The target is a DUF2867 domain-containing protein from Streptomyces alkaliterrae.

Target sequence: MDVFALDSPAPVDGSPERWARVVLEESAGFGGQFVWRVLLGLRLRWRKTPTHVAGWRIAARGDGWIELAARSPLLSGHLLVRAQGRELSLTTALHYRRRLGARIWSRLSATHRRAAPTLLRQAYEAERARGAAGRG

Starting nanobody, numbered sequentially along the chain: QVQLQESGGGLVQAGGSLRLSCKASGITHDGVVMTWYRQAPGKERELVALINVVGQTYTVDSVKGRFTISRDNVQNTVYLEMNNLKPEDTAVYYCNALDILNMETYWGQGTQVTVSS

Co-folded model of the target and the binder:
């Protein structure tokens, strides 16, 4: 389980679902989708829908958080996005179904841990810029 | 050592069909993504289709519905079935193997496909 959080100088305004879409659909590039779909084989929806974020099924919602889920023959994956107070965070949790899944993720997890902080920062900055323009 | 050998290319009339084969040797595990690329004269090499470690496939929009990638794990061979061929499909077709566990890629030598109008 990997957890990454960004502390913001201002409140993280907006729903957790909105923030999940900014982080995973708008700020994440093709590389992230390639890792999930091709390298790990997760069954993600291709078309944007209200029930999915970046192809991940919305599994649960709560006050300040949203949980996303997806499966492959190799593993089950869960993403938890928290947007509450001054914190924006992403949690990645994988449950391995086959040893190959664990072996592949062991090769990829360091890259994920390195990329996630930048992804969250870029998403936060993009959404603040949009909000500032909208208030003018 | 992973080695890839493509075959099945040739000259075909527009609307025709070809099946490309990529025979792989030296693959010792199932953590390998197999991809077909093509390169037309004066163009950059482009992805055409891939089959991932769990057998899921992806095909680019320009050939979707006409090209199908498949894998035979007994013979360690990957196929590209190409139907309704068009002159713009003319290119050298390359097989590629991405070994995720060793973080290495391998290329075949390519096979020429020429589609006449």
């Amino acid at each position: 389980m990997d957890v990454f959080a960004l502390d913001s100088p201002a409140p993280v305004d907006g729903s957790p679902e909105r923030w999940a879409r900014v982080v995973l659909e708008e700020s994440a590039g093709f590389g992230g989708q390639f890792v999930w779909r091709v390298l790990l084989g997760l069954r993600l929806r291709w078309r944007k829908t209200p029930t999915h974020v970046a192809g991940w099924r919305i599994a649960a919602r709560g006050d300040g958080w949203i949980e996303l889920a997806a499966r492959s023959p190799l593993l089950s994956g869960h993403l938890l996005v928290r947007a509450q107070g001054r914190e924006l965070s992403l949690t990645t949790a994988l449950h391995y179904r086959r040893r190959l899944g664990a072996r592949i993720w062991s090769r990829l997890s360091a890259t994920h841990r390195r990329a996630a902080p930048t992804l969250l920062r870029q998403a936060y900055e993009a959404e603040r810029a949009r909000g500032a323009a909208g208030r003018g | 050592q992973v080695q890839l050998q493509e075959s099945g290319g040739g000259l075909v009339q527009a609307g025709g069909s070809l099946r490309l084969s990529c025979k792989a040797s030296g693959i010792t595990h199932d953590g390998v993504v197999m991809t077909w690329y093509r390169q037309a004269p004066g163009k950059e090499r482009e992805l055409v289709a891939l089959i991932n470690v769990v057998g899921q496939t992806y095909t680019v929009d320009s050939v979707k519905g006409r090209f199908t990638i498949s894998r035979d794990n007994v013979q360690n061979t990957v196929y590209l079935e190409m139907n309704n061929l068009k002159p713009e499909d003319t290119a050298v077709y390359y097989c590629n193997a991405l070994d995720i566990l060793n973080m290495e890629t391998y290329w075949g030598q390519g096979t020429q496909v020429t589609v006449s109008s």

All structures and effects on binding described here are computed, not measured.

## Variant 1: positions 52, 98 and 101

The binder's asparagine 52 changes to aspartate, leucine 98 to proline and leucine 101 to asparagine. Asn52 hydrogen-bonds to the target backbone at Arg37 and Val38, Leu98 meets target Phe34, and Leu101 lies against target Leu100, Arg103 and Ile104.

The variant is predicted to bind far more weakly, so the starting nanobody remains the working design. No reliable pose emerges; losing a hydrogen-bond donor and hydrophobic surface may be responsible.

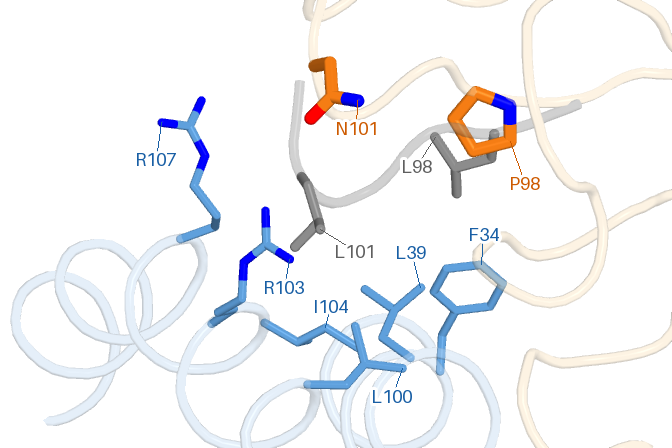
Leucine 101 to asparagine and leucine 98 to proline, overlaid on the earlier pose near target Phe34 and Ile104, with old side chains gray, new ones orange and target residues blue. Throughout, dashed lines are the polar contacts of just the one model drawn; a bond that most other predictions lack is treated as absent in the text.

## Variant 2: positions 31, 100 and 104

Glycine 31, which grazes target Leu100, goes to alanine; isoleucine 100, against target Leu39 and Ile104, to valine; and glutamate 104, without steady contact, to lysine.

The modelled interface deteriorates and the variant is dropped. Ala31 reaches target Ile104 and Val100 keeps both partners, but binder Asn52, Gln56 and Leu101 lose contacts, suggesting a shifted fit.

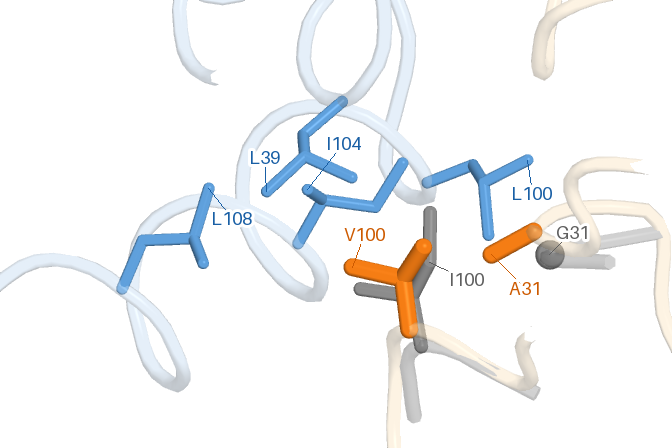
Isoleucine 100 to valine and glycine 31 to alanine, near target Leu39 and Ile104.

## Variant 3: positions 53 and 55

In CDR2, valine 53 changes to threonine and glycine 55 to aspartate. Val53 only brushes target Val38, Leu39, Leu74 and Ile104; Gly55 has no lasting partner.

This variant is predicted to bind more tightly and becomes the working design. The contacts do not explain why: Thr53 stays peripheral, Asp55 is unengaged, and the links from Asn52 to target Arg37 and from Leu101 to target Leu100 disappear.

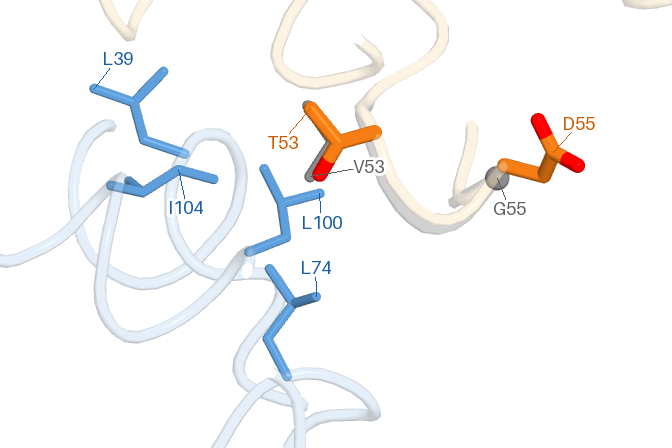
Valine 53 to threonine and glycine 55 to aspartate, with target Leu39 and Leu74.

## Variant 4: positions 31, 52 and 58

Glycine 31, near target Leu100, goes to leucine, asparagine 52 to leucine and tyrosine 58 to phenylalanine. Asn52 hydrogen-bonds to the target's Val38 backbone, and Tyr58 to its Arg37 backbone while touching Val38 and Trp46.

By the model, binding is much less likely, and the working design stands. The variant cannot be placed confidently, perhaps because neither Leu52 nor Phe58 offers a side-chain hydrogen bond.

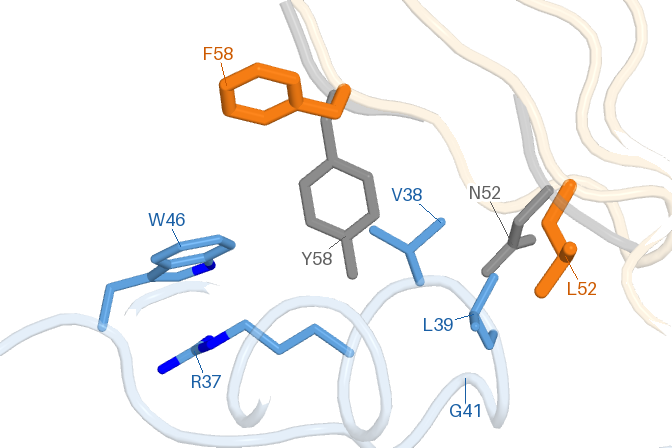
Tyrosine 58 to phenylalanine and asparagine 52 to leucine, overlaid on the earlier pose near target Arg37 and Val38.

## Variant 5: positions 50, 58 and 101

Leucine 50, on target Val38, changes to phenylalanine; tyrosine 58, at target Arg37, Val38 and Trp46, to leucine; and leucine 101, along target Arg103 and Ile104, to tryptophan.

The set is predicted to be severely damaging and is discarded. Its pose is uncertain. The new rings may crowd the target's helices, while Leu58 lacks tyrosine's hydroxyl.

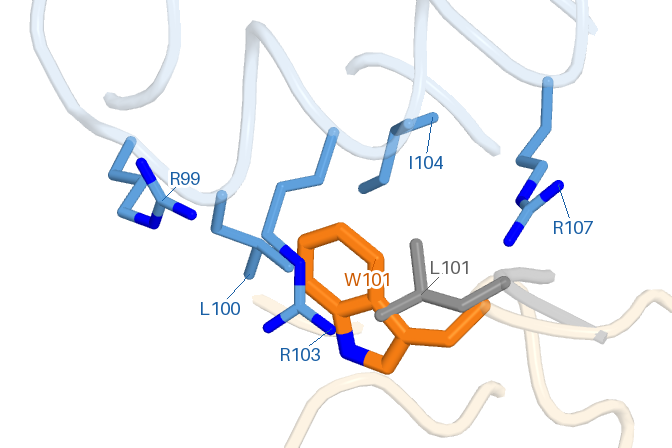
Leucine 101 to tryptophan, overlaid on the earlier pose near target Arg103 and Ile104.

## Variant 6: positions 30, 50 and 58

Aspartate 30 goes to tyrosine, leucine 50 to tyrosine and tyrosine 58 to phenylalanine. Asp30 forms a salt bridge with target Arg98 and touches Leu100; the other two contact target Val38, with Tyr58 also reaching Arg37 and Trp46.

The modelled interface deteriorates sharply, and nothing is kept. Tyr50 still meets target Val38, but Tyr30 only skims Leu100 and Phe58 disengages. The lost salt bridge and hydrogen bond probably contribute.

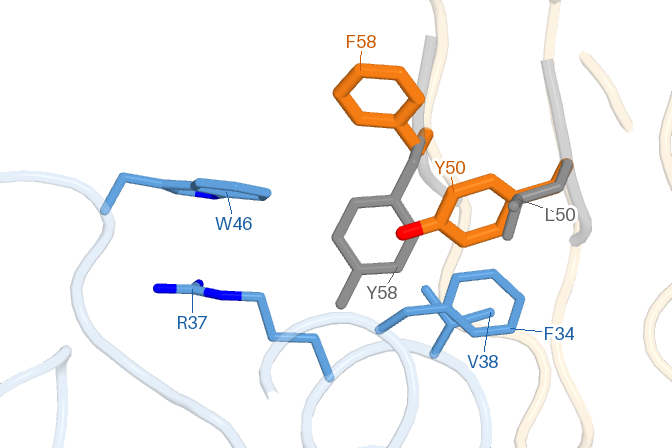
Tyrosine 58 to phenylalanine and leucine 50 to tyrosine, with target Arg37, Val38 and Trp46.

## Variant 7: positions 30, 50 and 52

Aspartate 30, paired with target Arg98, changes to asparagine. Two residues on target Val38 also change: leucine 50 to phenylalanine and asparagine 52 to histidine.

Predicted binding is far weaker, leaving the working design unchanged. There is no dependable pose; a neutralized salt bridge and crowding around Val38 are plausible causes.

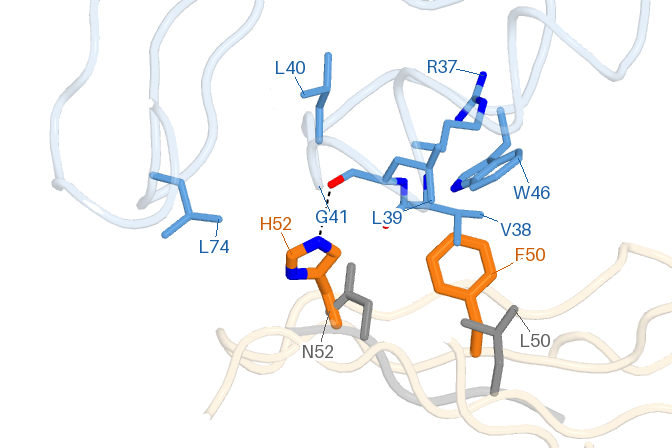
Asparagine 52 to histidine and leucine 50 to phenylalanine, around target Arg37 and Val38.

## Variant 8: positions 53, 58 and 100

The peripheral threonine 53 goes to isoleucine; tyrosine 58, at target Arg37, Val38 and Trp46, to arginine; and isoleucine 100, on target Leu39 and Ile104, to valine.

The variant is much less likely to bind, by the model, and is set aside. Its placement is unresolved, but Arg58 could be repelled by target Arg37, and valine offers less hydrophobic surface.

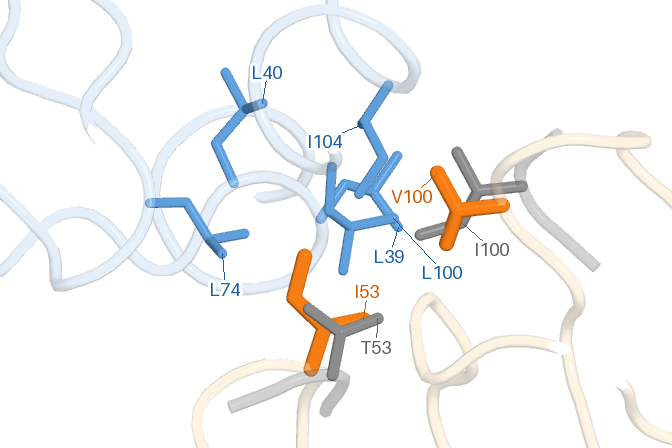
Threonine 53 to isoleucine and isoleucine 100 to valine, near target Leu39 and Ile104.

## Variant 9: positions 30 and 52

Aspartate 30, the partner of target Arg98, changes to phenylalanine, and asparagine 52, bonded to the target's Val38 backbone, to histidine.

The pair is predicted to be highly damaging and is not retained. No trustworthy pose results. Phenylalanine cannot form the salt bridge, and histidine may fit poorly where a compact amide reaches the backbone.

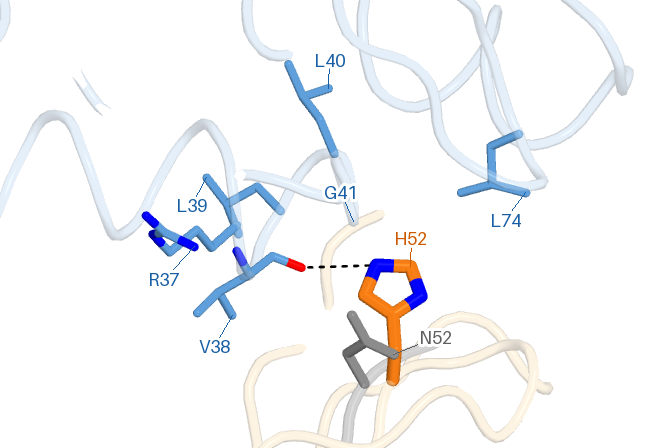
Asparagine 52 to histidine, beside target Arg37 and Val38.

## Variant 10: positions 33 and 98

Valine 33, resting on target Val38, goes to leucine, and leucine 98, against target Phe34, to glycine.

Binding is expected to weaken greatly, so the working design stays. The model settles on no clear pose. Glycine probably leaves Phe34 uncovered and loosens CDR3, while Leu33 may be too long.

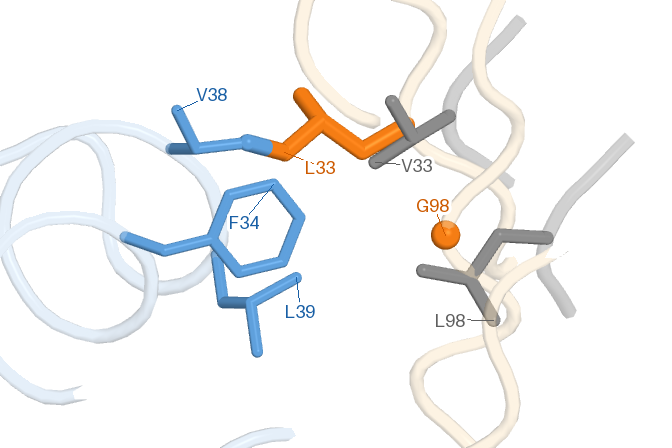
Valine 33 to leucine and leucine 98 to glycine, near target Phe34 and Val38.

## Variant 11: positions 31, 58 and 101

Glycine 31, bordering target Leu100, changes to lysine; tyrosine 58, at target Arg37, Val38 and Trp46, to alanine; and leucine 101, on target Arg103 and Ile104, to isoleucine.

The model makes binding far less likely, and the variant is dropped. Without a reliable pose, the reasons are tentative: alanine removes the aromatic ring, and lysine brings positive charge toward an arginine-rich surface.

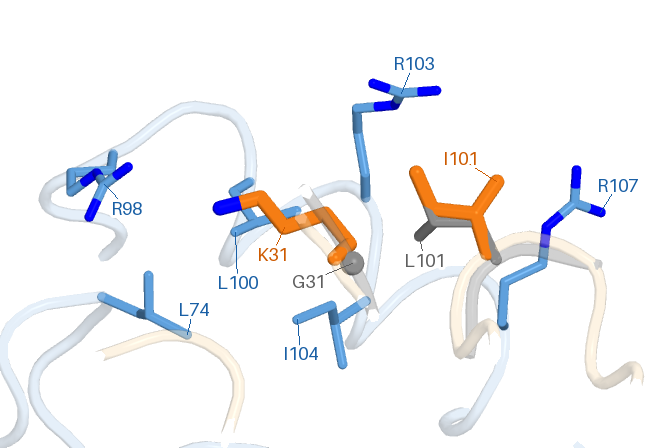
Leucine 101 to isoleucine and glycine 31 to lysine, overlaid on the earlier pose near target Arg98, Leu100 and Ile104.

## Variant 12: positions 50, 54 and 101

Leucine 50, on target Val38, goes to glutamine; valine 54, on target Pro73 and Leu74, to threonine; and leucine 101, on target Arg103 and Ile104, to isoleucine.

The variant is predicted to bind much more weakly and is discarded. Its pose is undetermined, though the polar groups at 50 and 54 probably suit their hydrophobic partners poorly.

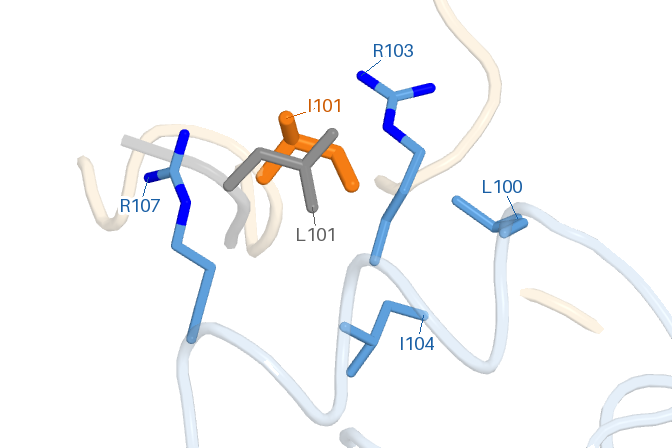
Leucine 101 to isoleucine, beside target Arg103 and Ile104.

## Variant 13: positions 50 and 54

Leucine 50, touching target Val38, changes to tyrosine, and valine 54, touching target Pro73 and Leu74, to isoleucine.

The modelled interface deteriorates markedly, and neither substitution is kept. Both new residues retain the same partners, so the contacts leave the result unexplained. These sites may have little room for extra bulk.

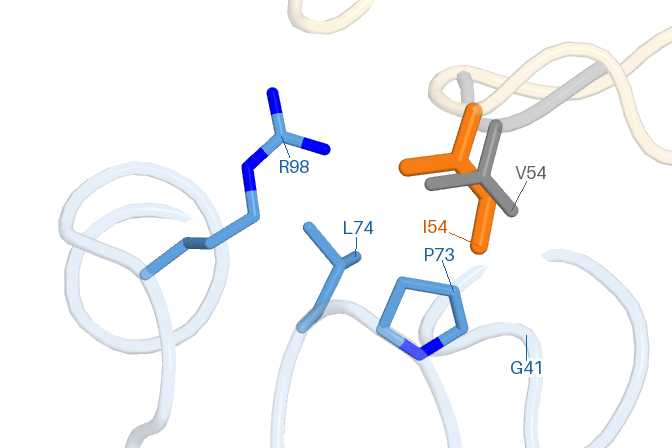
Valine 54 to isoleucine, beside target Pro73 and Leu74.

## Variant 14: positions 56 and 58

Glutamine 56, hydrogen-bonded to the target's Gly41 backbone, goes to threonine, and tyrosine 58, at target Arg37, Val38 and Trp46, to arginine.

The pair is predicted to be very damaging, and the working design holds. Thr56 merely grazes target Arg43, Arg58 finds no steady partner, and Asp30 leaves target Leu100. Asn52 regains its bond to target Arg37, apparently too little to compensate.

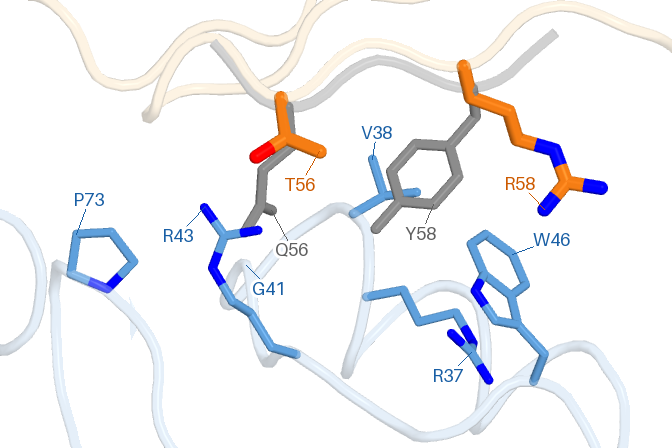
Glutamine 56 to threonine and tyrosine 58 to arginine, with target Gly41, Arg43 and Trp46.

## Variant 15: positions 57, 103 and 104

Threonine 57 changes to isoleucine, methionine 103 to leucine and glutamate 104 to lysine. Only Met103 steadily touches the target, at Arg107.

The modelled interface improves, making this the working design. Leu103 still lies against target Arg107, Ile57 and Lys104 remain unengaged, and Asn52 recovers its bond to the target's Arg37 backbone. The loops may sit more favorably, but no single substitution can be credited.

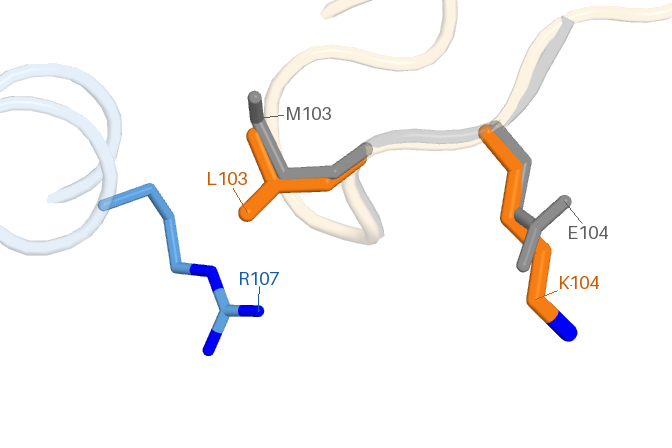
Methionine 103 to leucine and glutamate 104 to lysine, with target Arg107.

## Variant 16: positions 30, 31 and 33

In CDR1, aspartate 30, at target Arg98 and Leu100, goes to glycine; glycine 31, skimming target Leu100, to serine; and valine 33, on target Val38, to isoleucine.

Predicted binding is far weaker, and the substitutions are dropped. No convincing pose is found, possibly reflecting the missing salt bridge and added bulk at Val38.

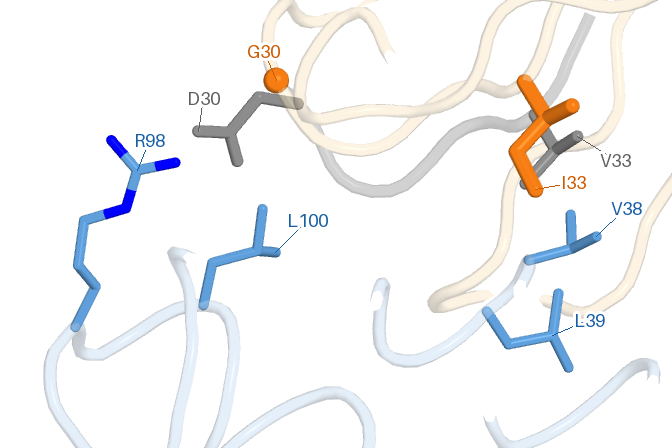
Valine 33 to isoleucine and aspartate 30 to glycine, near target Val38 and Arg98.

## The final design and what the target favors

The best design is variant 15, predicted to bind far more tightly than the start. It carries valine 53 to threonine, glycine 55 to aspartate, threonine 57 to isoleucine, methionine 103 to leucine and glutamate 104 to lysine.

Final sequence: QVQLQESGGGLVQAGGSLRLSCKASGITHDGVVMTWYRQAPGKERELVALINTVDQIYTVDSVKGRFTISRDNVQNTVYLEMNNLKPEDTAVYYCNALDILNLKTYWGQGTQVTVSS

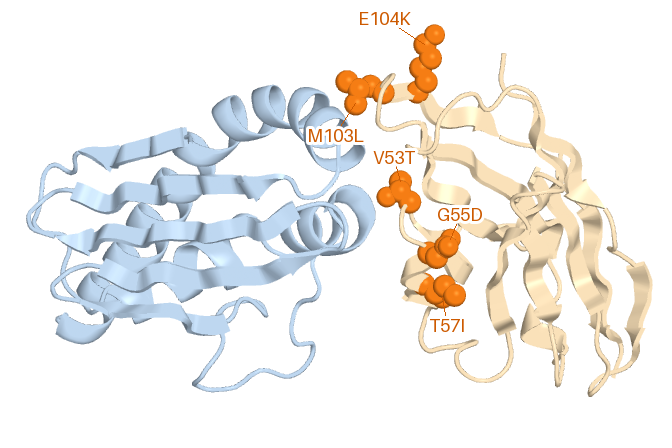
The final complex, with the target pale blue, the binder pale orange and side chains that differ from the start as orange spheres.

The predictions favor medium-sized aliphatic side chains across the interface. Binder Val33 and Leu50 cover target Val38, Leu98 meets Phe34, and Val54 meets Pro73 and Leu74. Binder Ile100 spans target Leu39 and Ile104, Leu101 lies along target Leu100, Arg103 and Ile104 while its backbone bonds to Arg107, and Leu103 rests on that same arginine.

They also favor specific partners around this core: the acidic Asp30 for target Arg98, the amides Asn52 and Gln56 for the target backbone at Arg37, Val38 and Gly41, and the aromatic Tyr58 for target Trp46.

Because substitutions come in groups, individual preferences remain inferences. The modelled gains come from sets that leave these anchors in place and alter peripheral positions or make a conservative swap. The predictions argue against replacing Asp30, Asn52 or Tyr58, putting aromatic rings at position 50, and enlarging, trimming or adding polarity to the hydrophobic core.